The target is an IrrE N-terminal-like domain-containing protein from Micrococcales, possibly one domain of a longer chain. Its binding site combines helical surfaces with neighbouring loops and short stretches of strand.

Target sequence: MDPELVALAEEMGWHVVYRDLGRRSGEVRSGGVIVINPRKGYLTQRMTLAHELGHVALGHDWGTRHDAAADERAADIWAAGVLIKPDDYRMAEEIVGSHPGALAKELGVTAGLVVYWQQHHQRRGTFLRVVRPAS

The binder is a nanobody, with three variable loops (CDR1, CDR2 and CDR3) on a supporting framework.

Starting binder: QVQLQESGGGLVQAGGSLRLSCAASGRIGSINVMGWYRQAPGKERELVATISNDGRTNYADSVRGRFTIARDNAKNTVYLQMNSLNPEDTAVYYCNAIGYDPGEGKFVAYWGQGTQVTVSS

The two are predicted to dock like this:
């Protein structure tokens, strides 16, 4: 698993645990726990964690039911901003061009997330920052 | 810059009640979700409850039916009504908020300093 992404989850107050979930890739459980299916490949696990963190950041309902396609889309847009760093995108684009399929392979994400990134995140400034009390 | 100010903690006997408050102050863009976490000595921090700006609530199973979260969006303040307290609820309770800061162009997570809740048997 991507250690920077796990560290981000912990900074947001969420613990990442690994359990076999059959066909499902992940879920949010009560008490601030995100469950990731270790039977899935690395890229699937990484994208799943970013997606679930999107639900957390946007205040969506916990559990396995995500009632609205809009909530799923919003979580993926959020995940794209976390997973695709602007410098990495720029370097990938110089190597393989701007086609989402080629960029997805180079960046280790799906073409759908690349499209979301191109539409919503091509400028800087979509990363989550944690603010602690000053004292 | 946003600050979270918790209040309402203290010592209470088992079976009692407390109401925690957390006010967000400063330059607040859009706070999407506010919530309460708790950490007892020697244990991992646990998410207790969250509330979104559109009123969706989530509760940990350990507190469902006993705790109620409410939010005043005009004041960017969240409240946690804690009823039927037992000694296992003893912890430092932390306020948390996640929102978009237009000055920084980013989502930001904010944490309070915490307030002690102690439930005696």

Numbering runs sequentially along each chain rather than following an antibody scheme. Every change is made in the binder, and each variant is compared with the current lead, the best design so far. All structures and binding effects here are predicted by computer, not measured in a laboratory.

## Variant 1

Thr50Asn in CDR2, with Ile98Phe and Phe107Trp in CDR3, is predicted to be neutral and is not kept. Position 50 still only grazes the target's Trp62, while Phe98 adds the target's Met12 to its Ala57 contact. Trp107 retains the target's Trp78 and trades Leu58 for Ala57, but lacks the old backbone hydrogen bond to Arg129. Gains and losses may cancel.

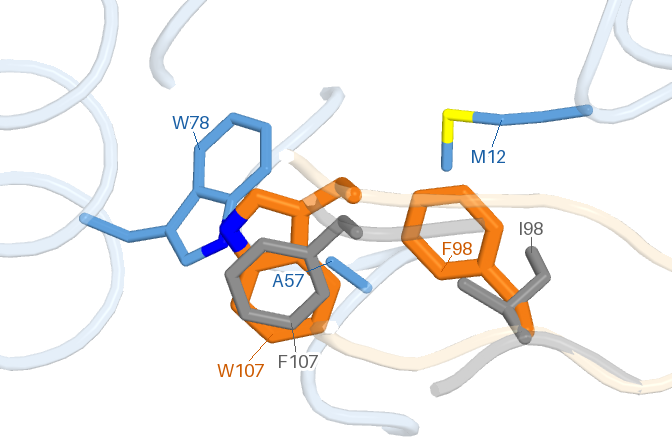
Phe107Trp and Ile98Phe near Met12, Ala57 and Trp78, with the old binder overlaid on the new pose: old side chains gray, new ones orange, target residues blue. Here and below, any dashes link polar atoms that lie close in one sampled model; the text follows the consensus of the predictions, so the two can differ.

## Variant 2

Asn32Leu in CDR1 ranks worse. Asn32 only brushes the target's Ala57 and Leu58, and the variant cannot be placed reliably. So light a contact does not explain the setback.

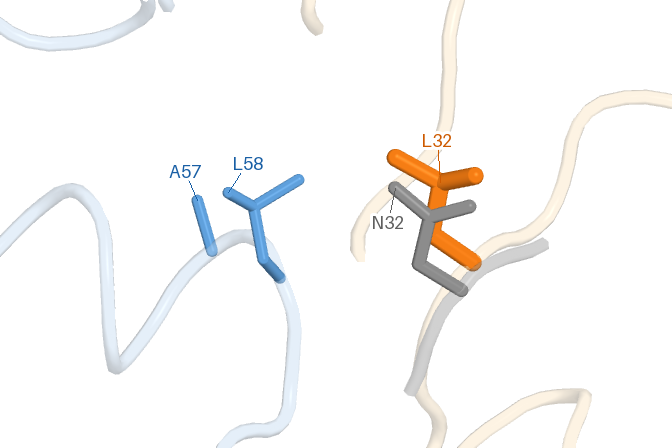
Asn32Leu beside the target's Ala57 and Leu58.

## Variant 3

Arg56Thr in CDR2 plus Ile98Tyr is predicted to be strongly deleterious. Short, uncharged threonine cannot reproduce arginine's salt bridge to the target's Asp71, and tyrosine adds bulk where isoleucine meets the target's Ala57. With no dependable pose, either could be responsible.

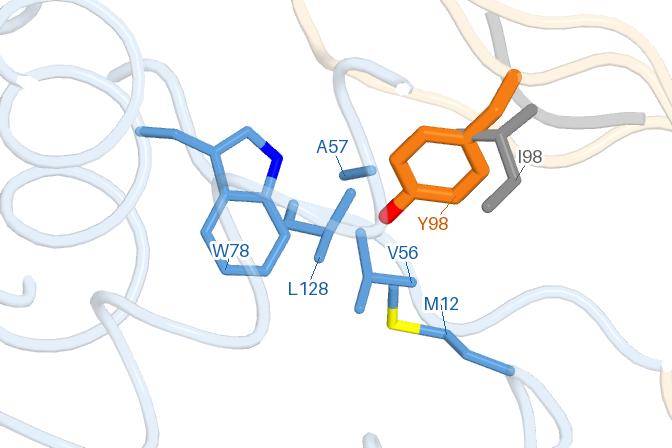
Ile98Tyr near the target's Met12, Val56, Ala57 and Trp78.

## Variant 4

Asn58Phe and Tyr59Leu in CDR2, with Glu104Lys in CDR3, come out far behind in the prediction. Phenylalanine cannot make Asn58's hydrogen bonds to the target's backbone at His60 and Trp62. Lysine reverses a charge that pairs with the target's Arg129, while Tyr59 has little contact to lose. The pose is uncertain, and these effects cannot be separated.

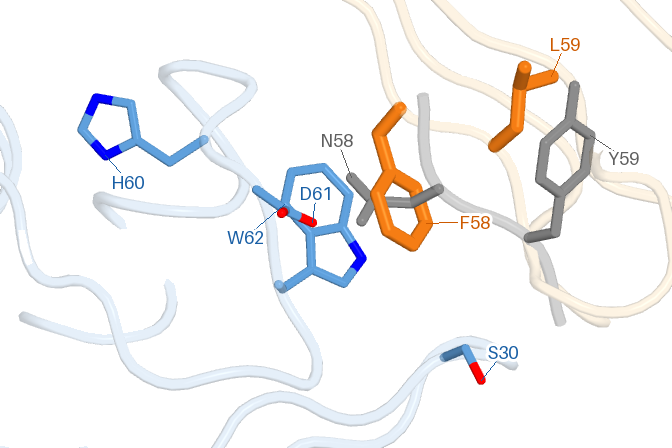
Asn58Phe and Tyr59Leu near the target's Ser30, His60, Asp61 and Trp62.

## Variant 5

Asn58Met with Lys106Phe in CDR3 is expected to hurt. Methionine lies against the target's Trp14, Ser30 and Trp62 but gives up asparagine's hydrogen bonds. Position 106 moves from the target's Phe127 to Arg129. Framework residues Tyr37 and Leu47 also lose hydrogen bonds, and the contacts gained apparently do not compensate.

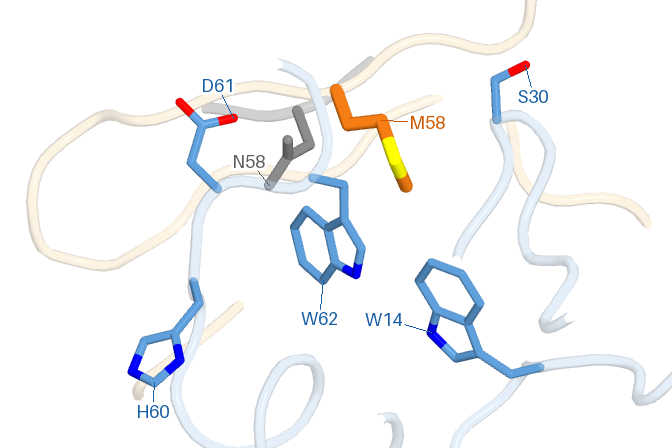
Asn58Met among the target's Trp14, Ser30, His60 and Trp62.

## Variant 6

Asn58Ser is predicted to be beneficial and becomes the current lead. Serine keeps the hydrogen bond to the target's Trp62 backbone and exchanges the one to His60 for one to Asp61. The binder's Thr50 now packs against Trp62 and hydrogen-bonds to it, while its Asn32 reaches the target's Ala57 backbone. A smaller polar side chain may let CDR2 settle closer.

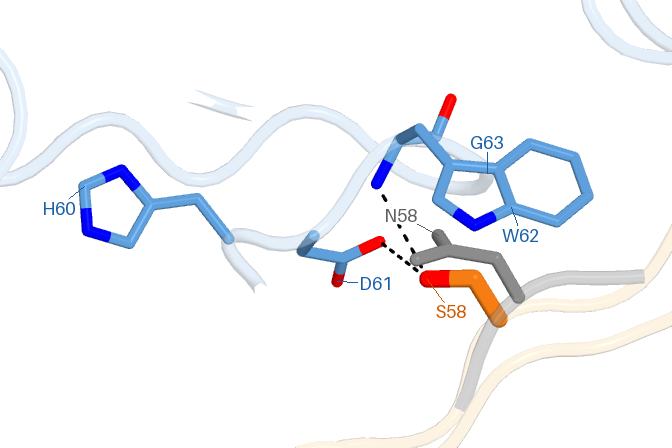
Asn58Ser beside the target's His60, Asp61, Trp62 and Gly63.

## Variant 7

Gly103Ala, Glu104Arg and Phe107Trp, all in CDR3, together rank better, and all are carried forward. The pose shifts. Neither Ala103 nor Arg104 touches the target consistently, so the salt bridge to its Arg129 is gone. Trp107 rests against the target's Ala57 and Trp78, without phenylalanine's backbone bonds to Phe127 and Arg129, and the binder's Ala60 reaches Trp62. The larger ring may suit this hydrophobic patch, but this variant alone cannot assign credit.

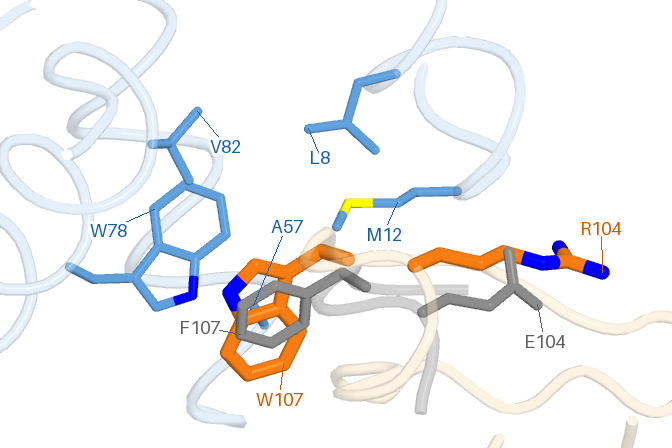
Phe107Trp and Glu104Arg with the target's Met12, Ala57 and Trp78, the old binder overlaid on the new pose.

## Variant 8

Ser58Asn is predicted to be harmless, and the lead keeps serine. Asparagine again bonds to the target's backbone at His60 and Trp62. The binder's Thr50 and Ala60 lose hold of Trp62, but its Asn96 gains a hydrogen bond to the target's Met12 backbone. Serine's advantage seems to depend on the surrounding design.

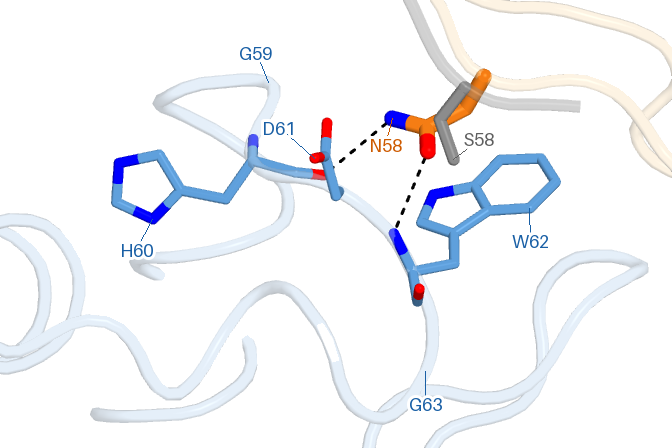
Ser58Asn along the target's loop from Gly59 to Gly63.

## Variant 9

Arg56Lys, with Val108Lys and Ala109Gln in CDR3, is expected to hurt badly. No reliable pose emerges. Lysine keeps the charge at 56 but lacks arginine's forked tip for gripping the target's Asp71. Val108 only skims the target's Glu11, whereas Ala109 sits against Glu11 and Met12, where glutamine might not fit.

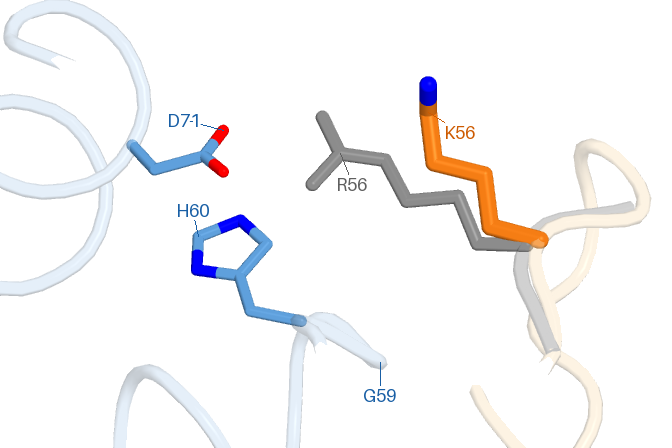
Arg56Lys near the target's Gly59, His60 and Asp71, with the variant overlaid on the earlier pose.

## Variant 10

Thr50Ile ranks far worse. Threonine both packs against the target's Trp62 and hydrogen-bonds to it, whereas isoleucine meets Gly59 instead. The binder's Ala60 loses Trp62 too. Replacing a hydroxyl with extra hydrocarbon probably disrupts the fit around this tryptophan.

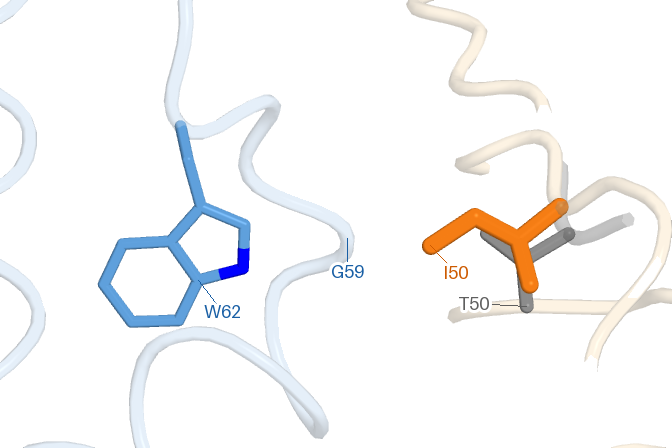
Thr50Ile with the target's Gly59 and Trp62.

## Variant 11

Arg56Asn with Trp107Gln is predicted to be very harmful. Asparagine cannot form a salt bridge with the target's Asp71, and glutamine offers no ring to lay against its Ala57 and Trp78. The pose is unresolved, and either loss could matter.

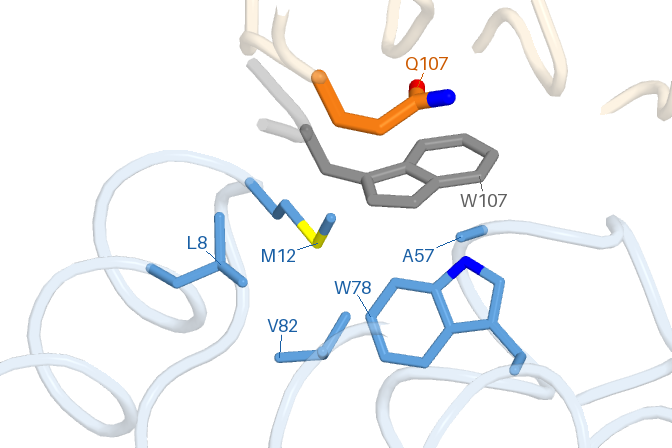
Trp107Gln near the target's Met12, Ala57 and Trp78, with the variant overlaid on the earlier pose.

## Variant 12

Arg56Lys and Ser58Thr come out behind in the prediction. Despite its charge, lysine makes only glancing contact with the target's Asp71. Threonine touches the target's Asp61 without serine's hydrogen bonds, and the binder's Leu47 and Thr50 lose Trp62. Even conservative changes can upset the geometry, though their individual costs are unknown here.

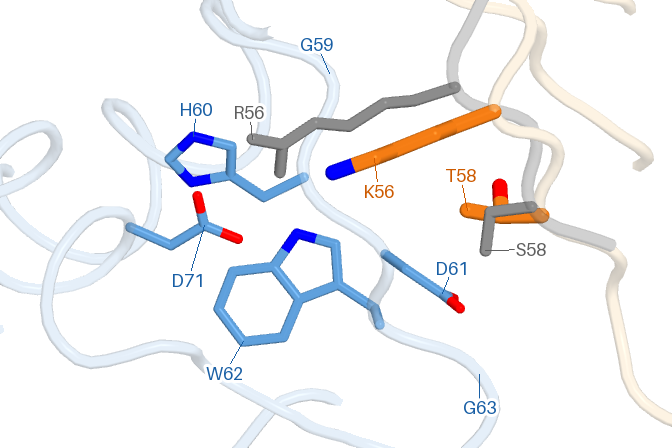
Ser58Thr and Arg56Lys near the target's Asp61, Trp62 and Asp71.

## Variant 13

Trp107Phe on its own is predicted to be highly deleterious. Phenylalanine still meets the target's Ala57 and Trp78 and adds Phe127, while the binder's Tyr37 loses its hydrogen bond to the target's Trp14. These contacts hardly explain so large a drop. Tryptophan's broader ring may fill the patch better in this design.

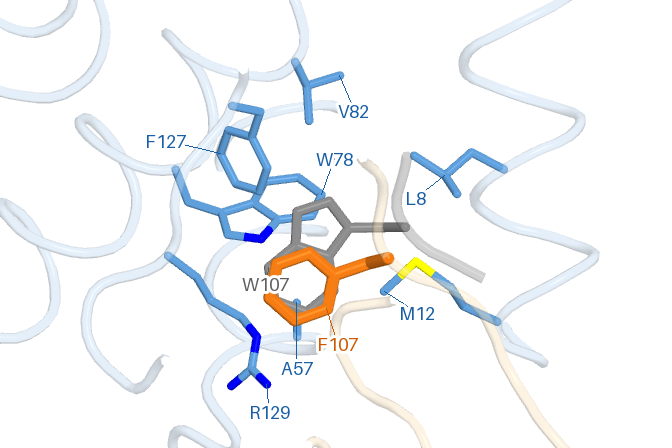
Trp107Phe among the target's Met12, Ala57, Trp78 and Phe127.

## Variant 14

Thr50Ser is predicted to be neutral, so threonine stays. Serine preserves both the packing and the hydrogen bond with the target's Trp62. Set beside isoleucine, this suggests that the hydroxyl matters and the methyl is dispensable. The binder's Tyr37 again loses its bond to the target's Trp14, here at no evident cost.

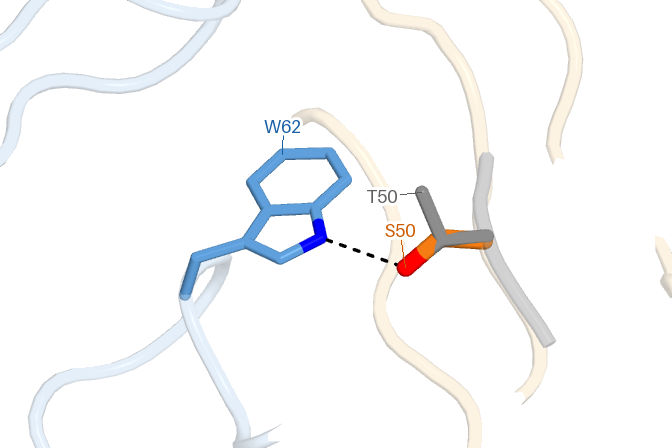
Thr50Ser beside the target's Trp62.

## Variant 15

Gly105Asp and Lys106Arg in CDR3 are expected to help, and both join the current lead. Neither old residue has a steady partner. Now Asp105 forms a salt bridge with the target's Arg124, and Arg106 forms one with its Glu11. The binder's Asn96 also bonds to the target's Met12 backbone, although the Tyr37 bond to Trp14 disappears. Complementary charges plausibly explain the gain, but neither change is tested alone.

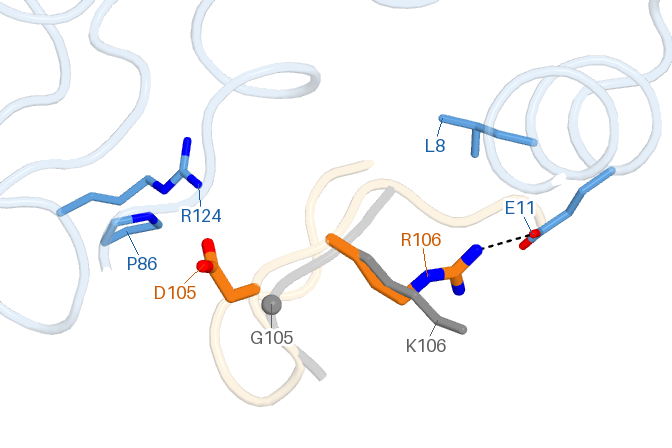
Gly105Asp and Lys106Arg with the target's Glu11 and Arg124.

## Variant 16

Tyr59Phe ranks about the same and is not adopted. Either ring only grazes the target's Trp62 and Gly63, so the hydroxyl appears to contribute little.

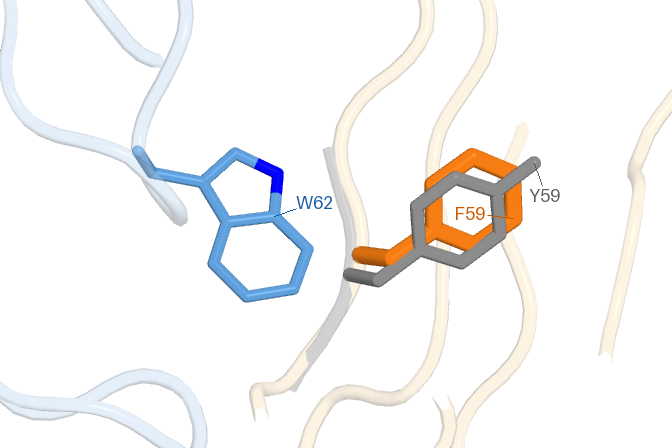
Tyr59Phe near the target's Trp62.

## Variant 17

Ile98Tyr with Tyr100Trp in CDR3 ranks far worse. Tyr98 keeps the target's Met12 and Ala57 and adds a hydrogen bond to its Val56 backbone. Position 100, formerly just brushing the target's Arg124, now lies against Phe127 and Leu128. However, the binder's Asp105 loses its salt bridge to Arg124. The added bulk may rearrange CDR3 at a cost the new contacts cannot repay.

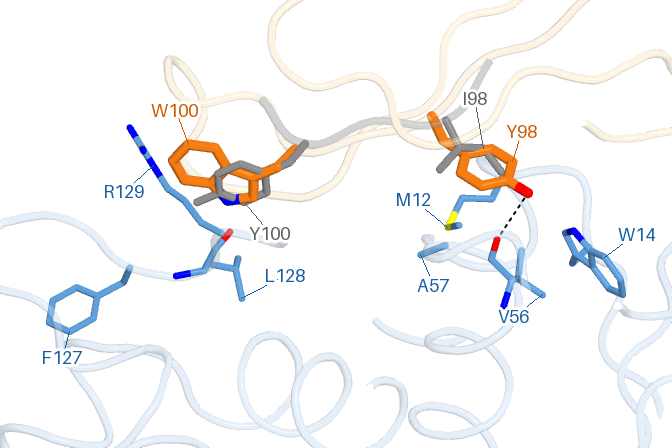
Ile98Tyr and Tyr100Trp near the target's Met12, Val56, Ala57, Phe127 and Leu128.

## What this target wants from a binder

The best design is variant 15, carrying Asn58Ser, Gly103Ala, Glu104Arg, Gly105Asp, Lys106Arg and Phe107Trp. It ranks far better than the start, and its interface is predicted with confidence.

Final binder: QVQLQESGGGLVQAGGSLRLSCAASGRIGSINVMGWYRQAPGKERELVATISNDGRTSYADSVRGRFTIARDNAKNTVYLQMNSLNPEDTAVYYCNAIGYDPARDRWVAYWGQGTQVTVSS

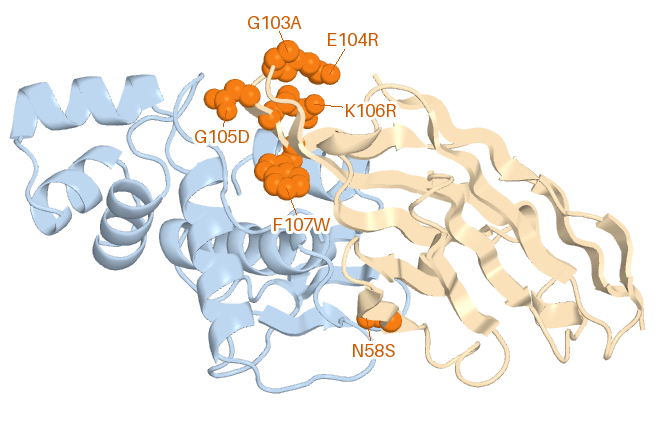
The final complex, with the target pale blue, the binder pale orange and side chains that differ from the start as orange spheres.

Around the target's Trp62, the predictions favor small polar side chains: threonine or serine at binder position 50, and serine at 58, where asparagine does equally well in the later design. The binder's Leu47 and Ala60 supply the surrounding packing. Arginine is favored at 56, opposite the target's Asp71. Every variant replacing it ranks worse, though always alongside other changes.

In CDR3, the predictions favor tryptophan at 107 against the target's Ala57 and Trp78, and retain compact Ile98 and Ala109 against its Met12. They also favor the pair of Asp105 and Arg106, facing the target's Arg124 and Glu11. The binder's Tyr37, Asn96 and Trp111 hydrogen-bond to the target's backbone at Met12 or Glu11.

The clearest changes to avoid in the binder are isoleucine at 50, a smaller ring at 107 and leucine at 32. Hydrophobic residues at 58 and tyrosine at 98 also look unfavorable, but that evidence comes only from combined changes.